A nanobody against a Ralstonia solanacearum transporter

The starting design was a 124-residue nanobody that the calculation could not seat reliably anywhere on its target, a transporter from Ralstonia solanacearum. The structures and binding outcomes here are all in silico predictions, based on how a model rates the interface, and none was measured.

The target sequence, possibly just one domain of the protein: TPPAPALPLQQPTGSGFFAVQPGLTWLYPTDPAVFFGSISYLHNFERKDVSLSLVDGSKEFLGNVKAGDIIGLNFGMGLALNERAAFSIGYDQSIIGPTTQNGQRVPGSVRTILGTLLVGYSYRISPKMTLNLSVGAGLTRDTPDLTVTLRLPITF

The starting nanobody: QVQLQESGGGLVQAGDSLRLSCAASGRISSTDAMGWFRQAPGKEREFVAGIYLLPGYTHYADFVKGRFTISRDNVKNTVYLQMNSLKPEDTAVYYCAAGDARRGHPFGGFPDYWGQGTQVTVSS

Backbone model:
Amino acid sequence: TPPAPALPLQQPTGSGFFAVQPGLTWLYPTDPAVFFGSISYLHNFERKDVSLSLVDGSKEFLGNVKAGDIIGLNFGMGLALNERAAFSIGYDQSIIGPTTQNGQRVPGSVRTILGTLLVGYSYRISPKMTLNLSVGAGLTRDTPDLTVTLRLPITF
Amino acid sequence: QVQLQESGGGLVQAGDSLRLSCAASGRISSTDAMGWFRQAPGKEREFVAGIYLLPGYTHYADFVKGRFTISRDNVKNTVYLQMNSLKPEDTAVYYCAAGDARRGHPFGGFPDYWGQGTQVTVSS
């Protein structure tokens, strides 16, 4: 019986992957709007001689493994409607490269493009309580079609 | 988590000046803004002045035009409100506030963090 897709018993304990993520963030306020954006690149370093610990106590040798690099983009605008209400619109994109093993793309590992159009609304109910509503619409096939988030932060 | 501590309030005469300070402890993001609100007895809390931490831009409510100046100490996560030509109408509790600047000017109207407040009383 081939082993089931194994639960990694020691991931990432004792064998974490190393990465660097340079990035740039900017913010340009106007009255009443603020424009913002960021771009980043996460570079994953290849790990050599990687093994997985299987649930039966044995180890499976994978060789040299490199997680895909990630390009991140985010930009948008926030707009104060009045002293109690704000609106925002933005876009968040991530481009995730495939994982490679011994220099070869792992079967089934593909580039993933996540893109979300975000629309937000905030309303100050009281000095200590704010309502936040966020709607995300997926613009790529790998992104969920619709996400709705409702938050109610309370300051004590 | 951010904690804000105001200081510098007190009792002064009309025409005098005061300088309020607000020290922030904890993580402050480069996309944050800090500022001041005030609340007089019987009134709603209102915006006074704000400053965007990354670019240093400042904004003021119309009612304090020309009399108050907000500034920051880049080294110490501290903002100041210099209040000149004080009037009895400026009597209020002044609150330091901080929040995400990306919600619009000045904080999308909604700071995420508040200080405890410092009383400013201007007698005639």
């Amino acid at each position: 019986t081939p082993p089931a897709p194994a639960l990694p018993l020691q991931q990432p304990t004792g064998s974490g992957f190393f990465a660097v993520q340079p990035g740039l963030t900017w913010l340009y306020p106007t009255d009443p709007a603020v424009f913002f954006g960021s771009i980043s690149y996460l570079h994953n370093f290849e790990r050599k001689d990687v093994s997985l610990s299987l649930v039966d106590g044995s180890k499976e040798f994978l060789g040299n493994v490199k997680a895909g690099d990630i390009i991140g983009l985010n930009f948008g605008m926030g707009l104060a409607l009045n002293e109690r209400a704000a609106f925002s619109i933005g876009y968040d994109q991530s481009i995730i490269g495939p994982t490679t093993q011994n220099g070869q793309r792992v079967p089934g590992s593909v580039r993933t493009i996540l893109g979300t159009l975000l629309v937000g609304y905030s309303y100050r109910i009281s000095p200590k309580m704010t309502l936040n509503l966020s709607v995300g619409a997926g613009l790529t096939r790998d992104t969920p079609d619709l996400t709705v988030t409702l938050r109610l932060p309370i300051t004590f | 988590q951010v904690q804000l501590q105001e200081s510098g309030g007190g009792l002064v005469q009309a025409g005098d000046s005061l300088r309020l300070s607000c020290a922030a402890s904890g993580r402050i993001s480069s996309t944050d803004a800090m500022g001041w609100f005030r609340q007089a007895p019987g009134k709603e809390r209102e915006f006074v002045a704000g400053i965007y931490l990354l670019p240093g831009y400042t904004h003021y409510a119309d009612f304090v035009k020309g009399r108050f100046t907000i500034s920051r100490d880049n080294v110490k996560n501290t903002v100041y409100l210099q209040m000149n030509s004080l009037k009895p109408e400026d009597t209020a509790v002044y609150y330091c506030a901080a929040g995400d600047a990306r919600r619009g000017h000045p904080f999308g109207g909604f700071p995420d963090y508040w200080g405890q407040g410092t009383q400013v009383t201007v007698s005639s």

Residues are numbered sequentially along each chain, not by an antibody scheme. A script chose the changes, and each variant was built on, and compared with, the best design so far.

The first variant, P111G in CDR3, scored below the starting design. Glycine frees a backbone that proline restrains, but neither version found a dependable position on the target, so there were no contacts to explain the difference.

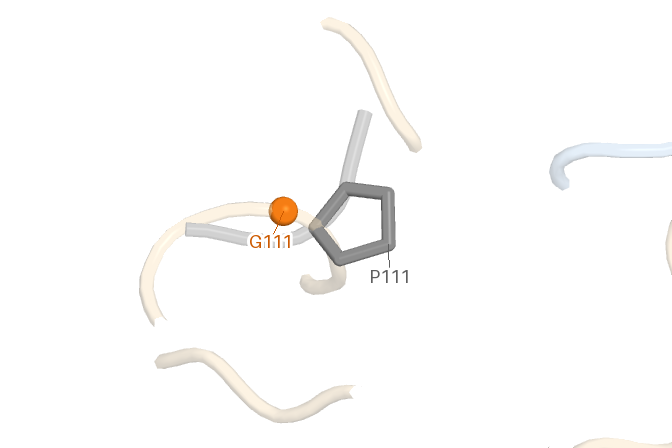
P111G, with the old binder laid onto the new pose and no target residue near enough to draw; close-ups show the old side chain in gray, the new one in orange and target residues in blue. Each close-up shows one of several predicted models, with close polar atoms joined by dashes; the text follows the consensus of the predictions, so the two can differ.

R102F, also in CDR3, was disfavored by the calculation. It traded a long, flexible, positive side chain for an aromatic ring, and the nanobody's placement remained uncertain.

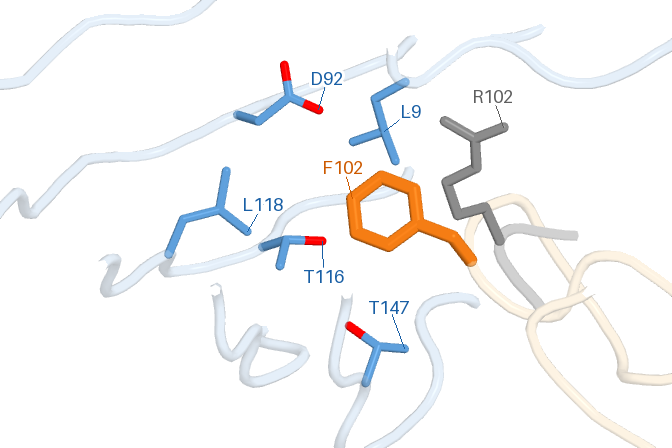
R102F, with the old binder laid onto the new pose, near target L9, D92, T116, L118 and T147.

Y57I in CDR2, together with A101T and G104S in CDR3, was expected to reduce affinity. Again no reliable binding mode emerged, and the effects of the three changes could not be separated.

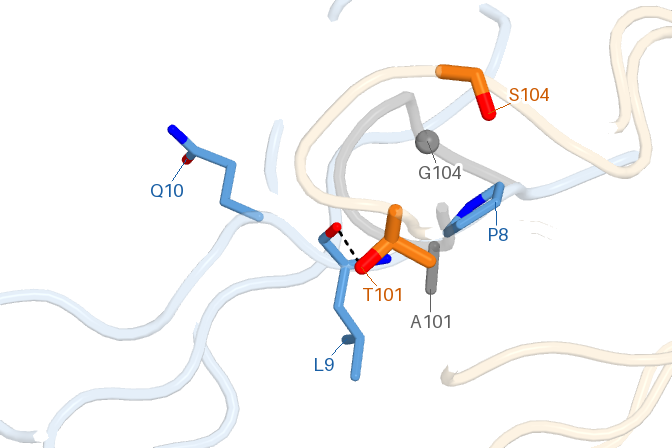
G104S and A101T, with the old binder laid onto the new pose, near target P8, L9 and Q10.

Y52H in CDR2 scored below the starting design. Histidine offers a smaller, more polar ring than tyrosine, but with the complex still ill-defined, no particular contact could be blamed.

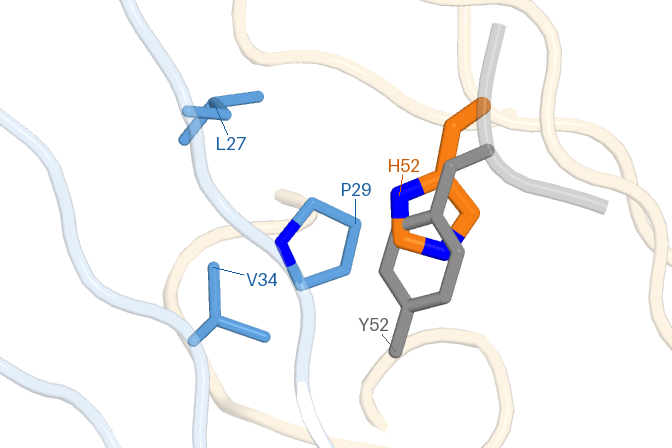
Y52H, shown with target L27, P29 and V34.

P55V in CDR2 was favored by the calculation and became the best design so far. The nanobody now had a definable position, with V55 just grazing L27 on a strand of the target. So light a touch hardly explains the gain. Valine suits a hydrophobic neighbor, but removing proline also restores a backbone NH and relaxes a constraint, which may have let CDR2 take a better shape.

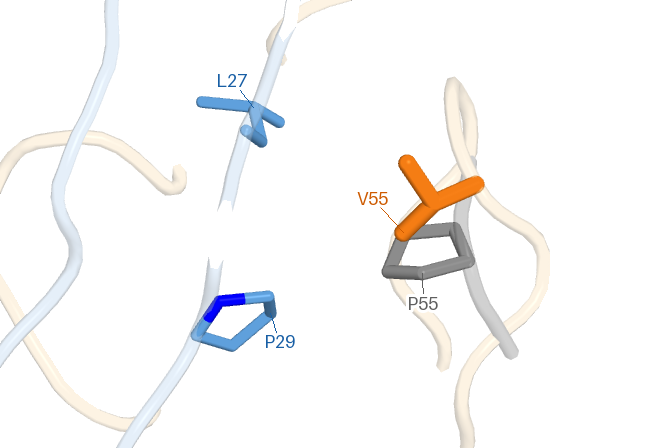
P55V, shown with target L27 and P29.

Y57K in CDR2, with H105F and F107L in CDR3, was predicted to bind more tightly, and all three changes were carried forward. Y57 had rested against target P29. K57 kept that contact and added a hydrogen bond to the backbone of P29, a good use of lysine's greasy stem and polar tip. H105 had lain against target P32 and shared a main-chain hydrogen bond with it, whereas F105 had no lasting partner. Position 107 went the other way, with leucine settling against target D31 where phenylalanine had made no consistent contact. The whole pose moved, and binder F110 came away from target A85 and A86, so the gain belongs to the set and cannot be assigned to one member.

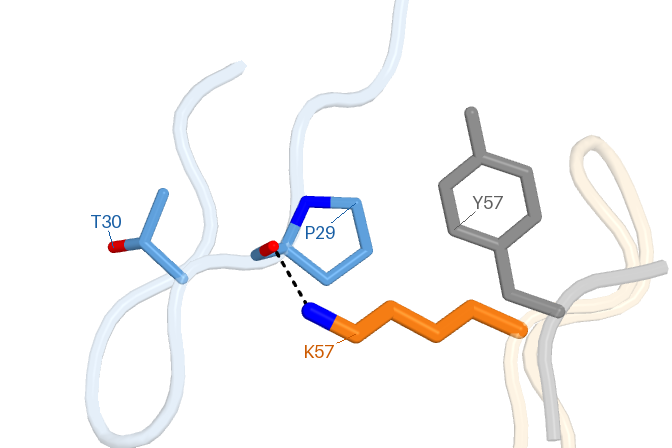
Y57K, shown with target P29 and T30.

R102S in CDR3 was strongly disfavored. In the best design so far, R102 lay against target F36 while its main chain hydrogen-bonded to that of target G78, on another strand. With serine, the nanobody could no longer be placed with confidence. Serine can make the same backbone bond in principle, so the arginine side chain probably mattered, perhaps by reaching F36 and steadying the loop.

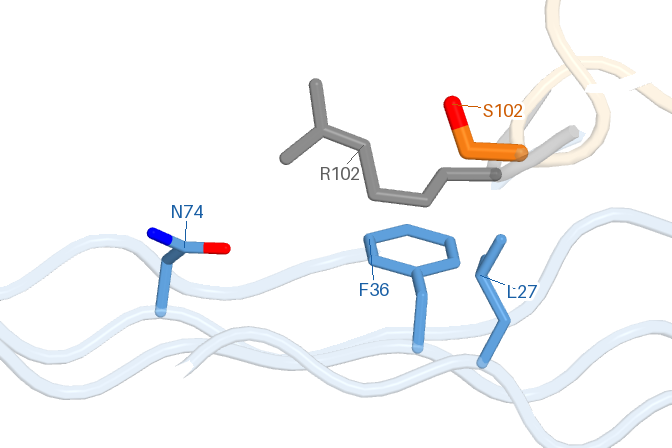
R102S, shown with target L27, F36 and N74.

G108E in CDR3 was expected to reduce affinity. G108 had been hydrogen-bonded, backbone to backbone, with target A85 and A86. Glutamate gave that up and only brushed target E83, a neighbor of like charge. Binder F110 gained contact with A86 but left target T130, binder L107 left D31, and a salt bridge between framework E44 and target R84 was lost. The close approach to this strand may have depended on having no side chain at 108.

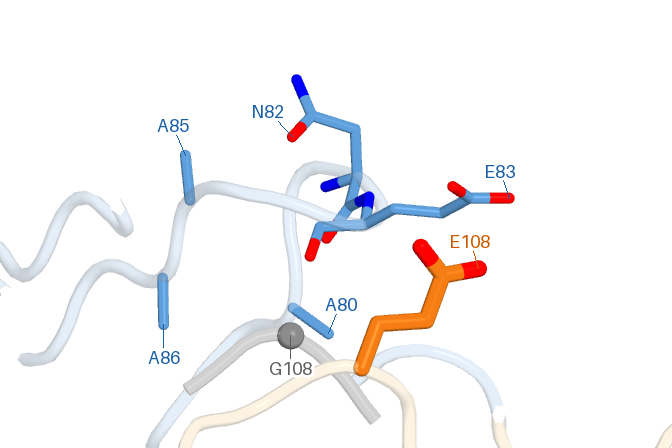
G108E, shown with target A80, N82, E83, A85 and A86.

A101G in CDR3 scored below the best design so far. Alanine and glycine alike made only glancing contact with target L27 and V34, and the differences lay elsewhere. Binder T31 and Y52 moved against L27 as binder L54 left it, and binder R103 gained a hydrogen bond to target S122. The E44 salt bridge to R84 and the L107 contact with D31 both disappeared. The methyl group may have helped hold CDR3 in shape, though its own contacts did not account for the result.

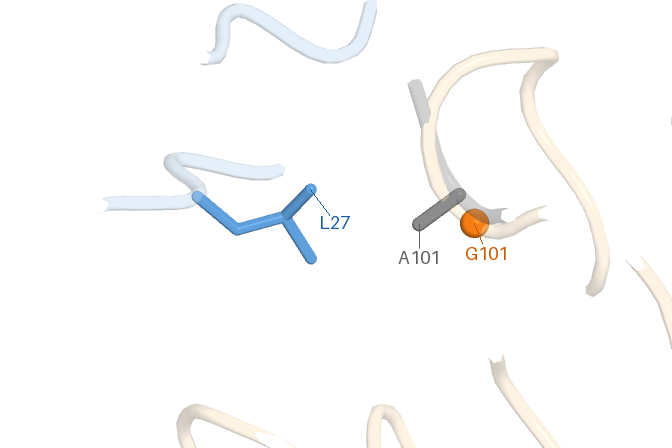
A101G, shown with target L27.

S30L in CDR1, with G109I and F110E in CDR3, was predicted to bind more weakly. S30 had skimmed target L27, and leucine kept no regular contact. I109 pressed against target A86, which glycine had scarcely reached. F110 had lain on target S122 and T130, whereas E110 leaned on target R124 and formed a salt bridge with it. Binder L107 also moved from D31 to P32. A complementary charge pair was therefore not enough to carry this combination, although which change cost the most was unclear.

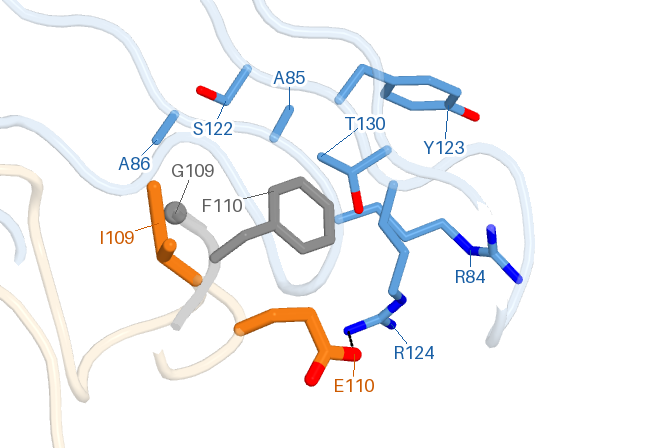
F110E and G109I, shown with target R84, A85, A86, S122, Y123, R124 and T130.

G108Y in CDR3 scored far below the best design so far. Tyrosine hydrogen-bonded to target D31 and rested on target A80, but glycine's backbone pairing with A85 and A86 was gone. So were the E44 salt bridge to R84, the contact of binder Y52 with V34, and the main-chain bond from R102 to G78. Accommodating the ring appeared to disturb anchors right across the interface.

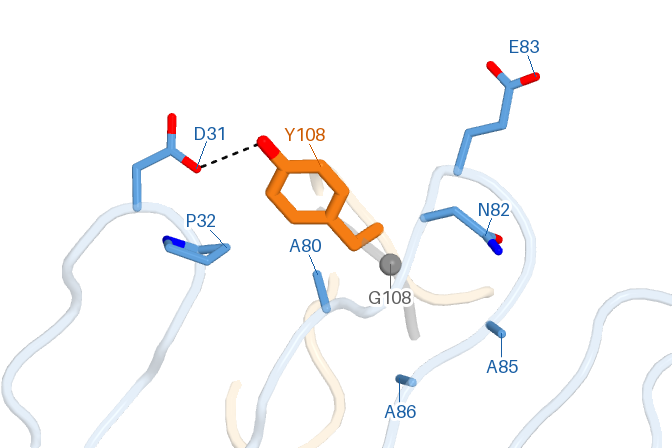
G108Y, shown with target D31, P32, A80, N82, E83, A85 and A86.

G104L in CDR3 was expected to reduce affinity sharply. G104 had sat lightly over target G78, L79, A80 and A86, and the leucine variant had no trustworthy pose. There may have been no room for a bulky side chain so near these strands, or the loop may have needed a turn that glycine makes most easily.

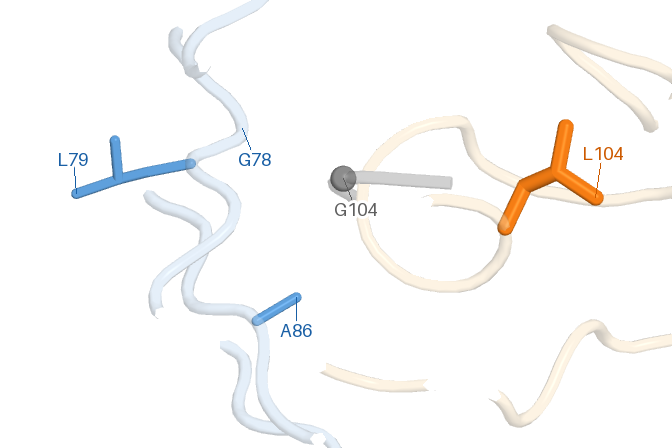
G104L, with the variant laid onto the earlier design's pose, near target G78, L79 and A86.

G108P in CDR3 was disfavored by the calculation. Proline nestled against target A80, E83 and A86, while binder V55 gained contact with L27 and F110 with A85 and A86. Yet the backbone bonds at 108 and the E44 salt bridge to R84 were lost once more. Proline has no NH to donate, but glutamate and tyrosine do, and they lost the pairing too. The likelier common cause was that glycine's small size or flexibility allowed it.

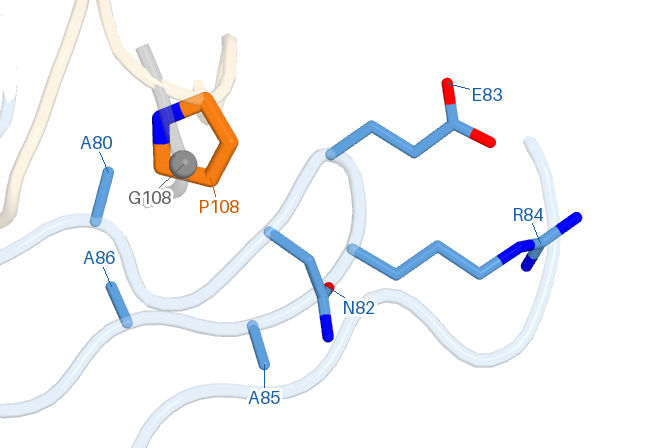
G108P, shown with target A80, N82, E83, R84, A85 and A86.

R102Y in CDR3 was predicted to bind much more weakly. A ring might seem a natural partner for target F36, but the pose became uncertain, leaving neither that contact nor the bond to G78 established. Serine, tyrosine and, in the starting design, phenylalanine had all fared worse than arginine. That points to its reach, flexibility or charge, since bulk alone was no substitute.

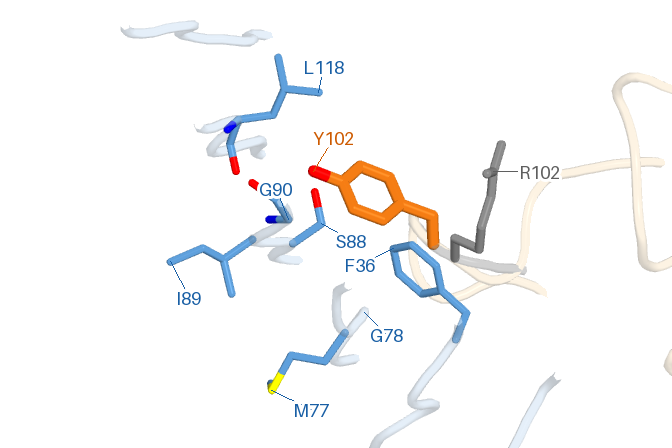
R102Y, shown with target F36, M77, G78, S88, I89, G90 and L118.

V55P in CDR2, with P106L and F110T in CDR3, was heavily disfavored. V55 had rested on target P29 and F110 on S122 and T130, while P106 had no persistent target contact. The variant could not be docked convincingly. Restoring proline at 55 undid an earlier gain, making it a plausible cause, but this variant alone could not separate the three changes.

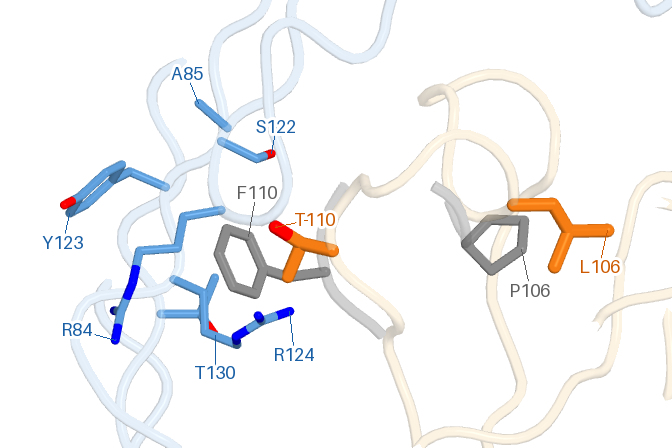
F110T and P106L, shown with target R84, A85, S122, Y123, R124 and T130.

F110T on its own was expected to enhance affinity and was kept. Where phenylalanine had lain on target S122 and T130, threonine fitted against R124 and T130 and hydrogen-bonded to T130. Its neighbor G109 gained a main-chain hydrogen bond with target E83. A small hydroxyl-bearing residue seems to suit this polar patch, and may have let the loop settle closer. The preceding loss therefore probably came from V55P, P106L or the combination.

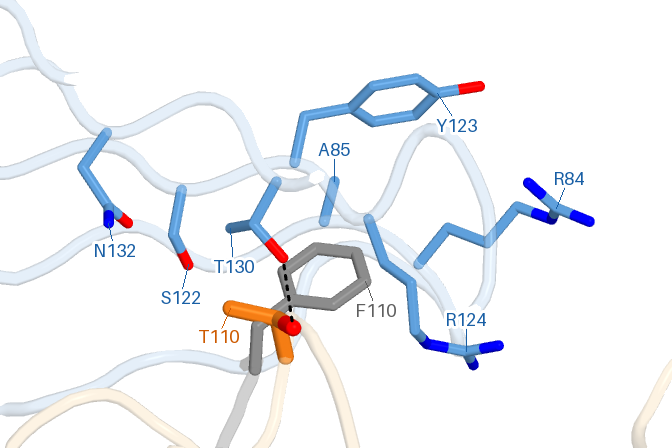
F110T, shown with target R84, A85, S122, Y123, R124, T130 and N132.

This variant was the best overall, carrying P55V, Y57K, H105F, F107L and F110T. It scored far above the starting design, although its predicted interface was only moderately confident.

The final sequence: QVQLQESGGGLVQAGDSLRLSCAASGRISSTDAMGWFRQAPGKEREFVAGIYLLVGKTHYADFVKGRFTISRDNVKNTVYLQMNSLKPEDTAVYYCAAGDARRGFPLGGTPDYWGQGTQVTVSS

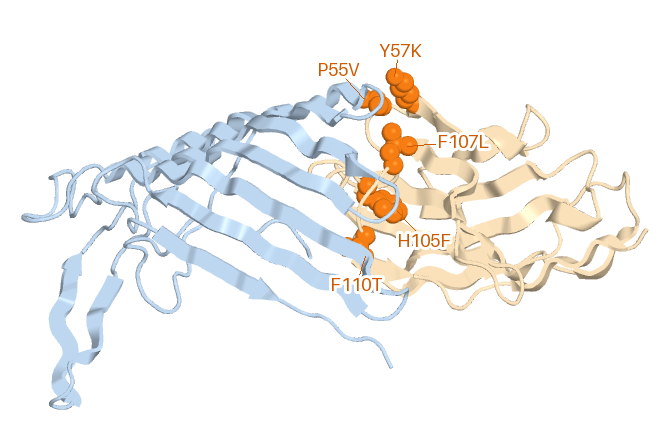
The final complex, with the target in pale blue, the binder in pale orange and the side chains that differ from the start as orange spheres.

The predictions favor a binder that covers the target's hydrophobic strand surface with CDR2. There, Y52 met target P29 and V34, L54 lay along T25, W26 and L27, and V55 bridged L27 and P29. K57 bonded to the backbone of P29, and H59 rested on D31. This region appears to want nonpolar side chains, valine in preference to proline at 55, and a long hydrogen-bond donor at 57, though lysine was only tested alongside other changes.

In CDR3, the predictions favor arginine at 102, against target F36 and main-chain bonded to G78, and threonine at 110, against R124 and T130. L107 contacted D31, while the backbone of G109 bonded to E83, A85 and R124. The framework contributed as well, with E44 paired to target R84, R45 against P127 and W114 bonded to the backbone of P127.

What the predictions discourage is replacing R102 with a short or aromatic residue, trimming A101 to glycine, or giving up the glycines at 104 and 108. The evidence for G108 came before F110T, and in the final design G109 held the bond to A85. Throughout, new side-chain contacts did not make up for losing backbone pairing with this target.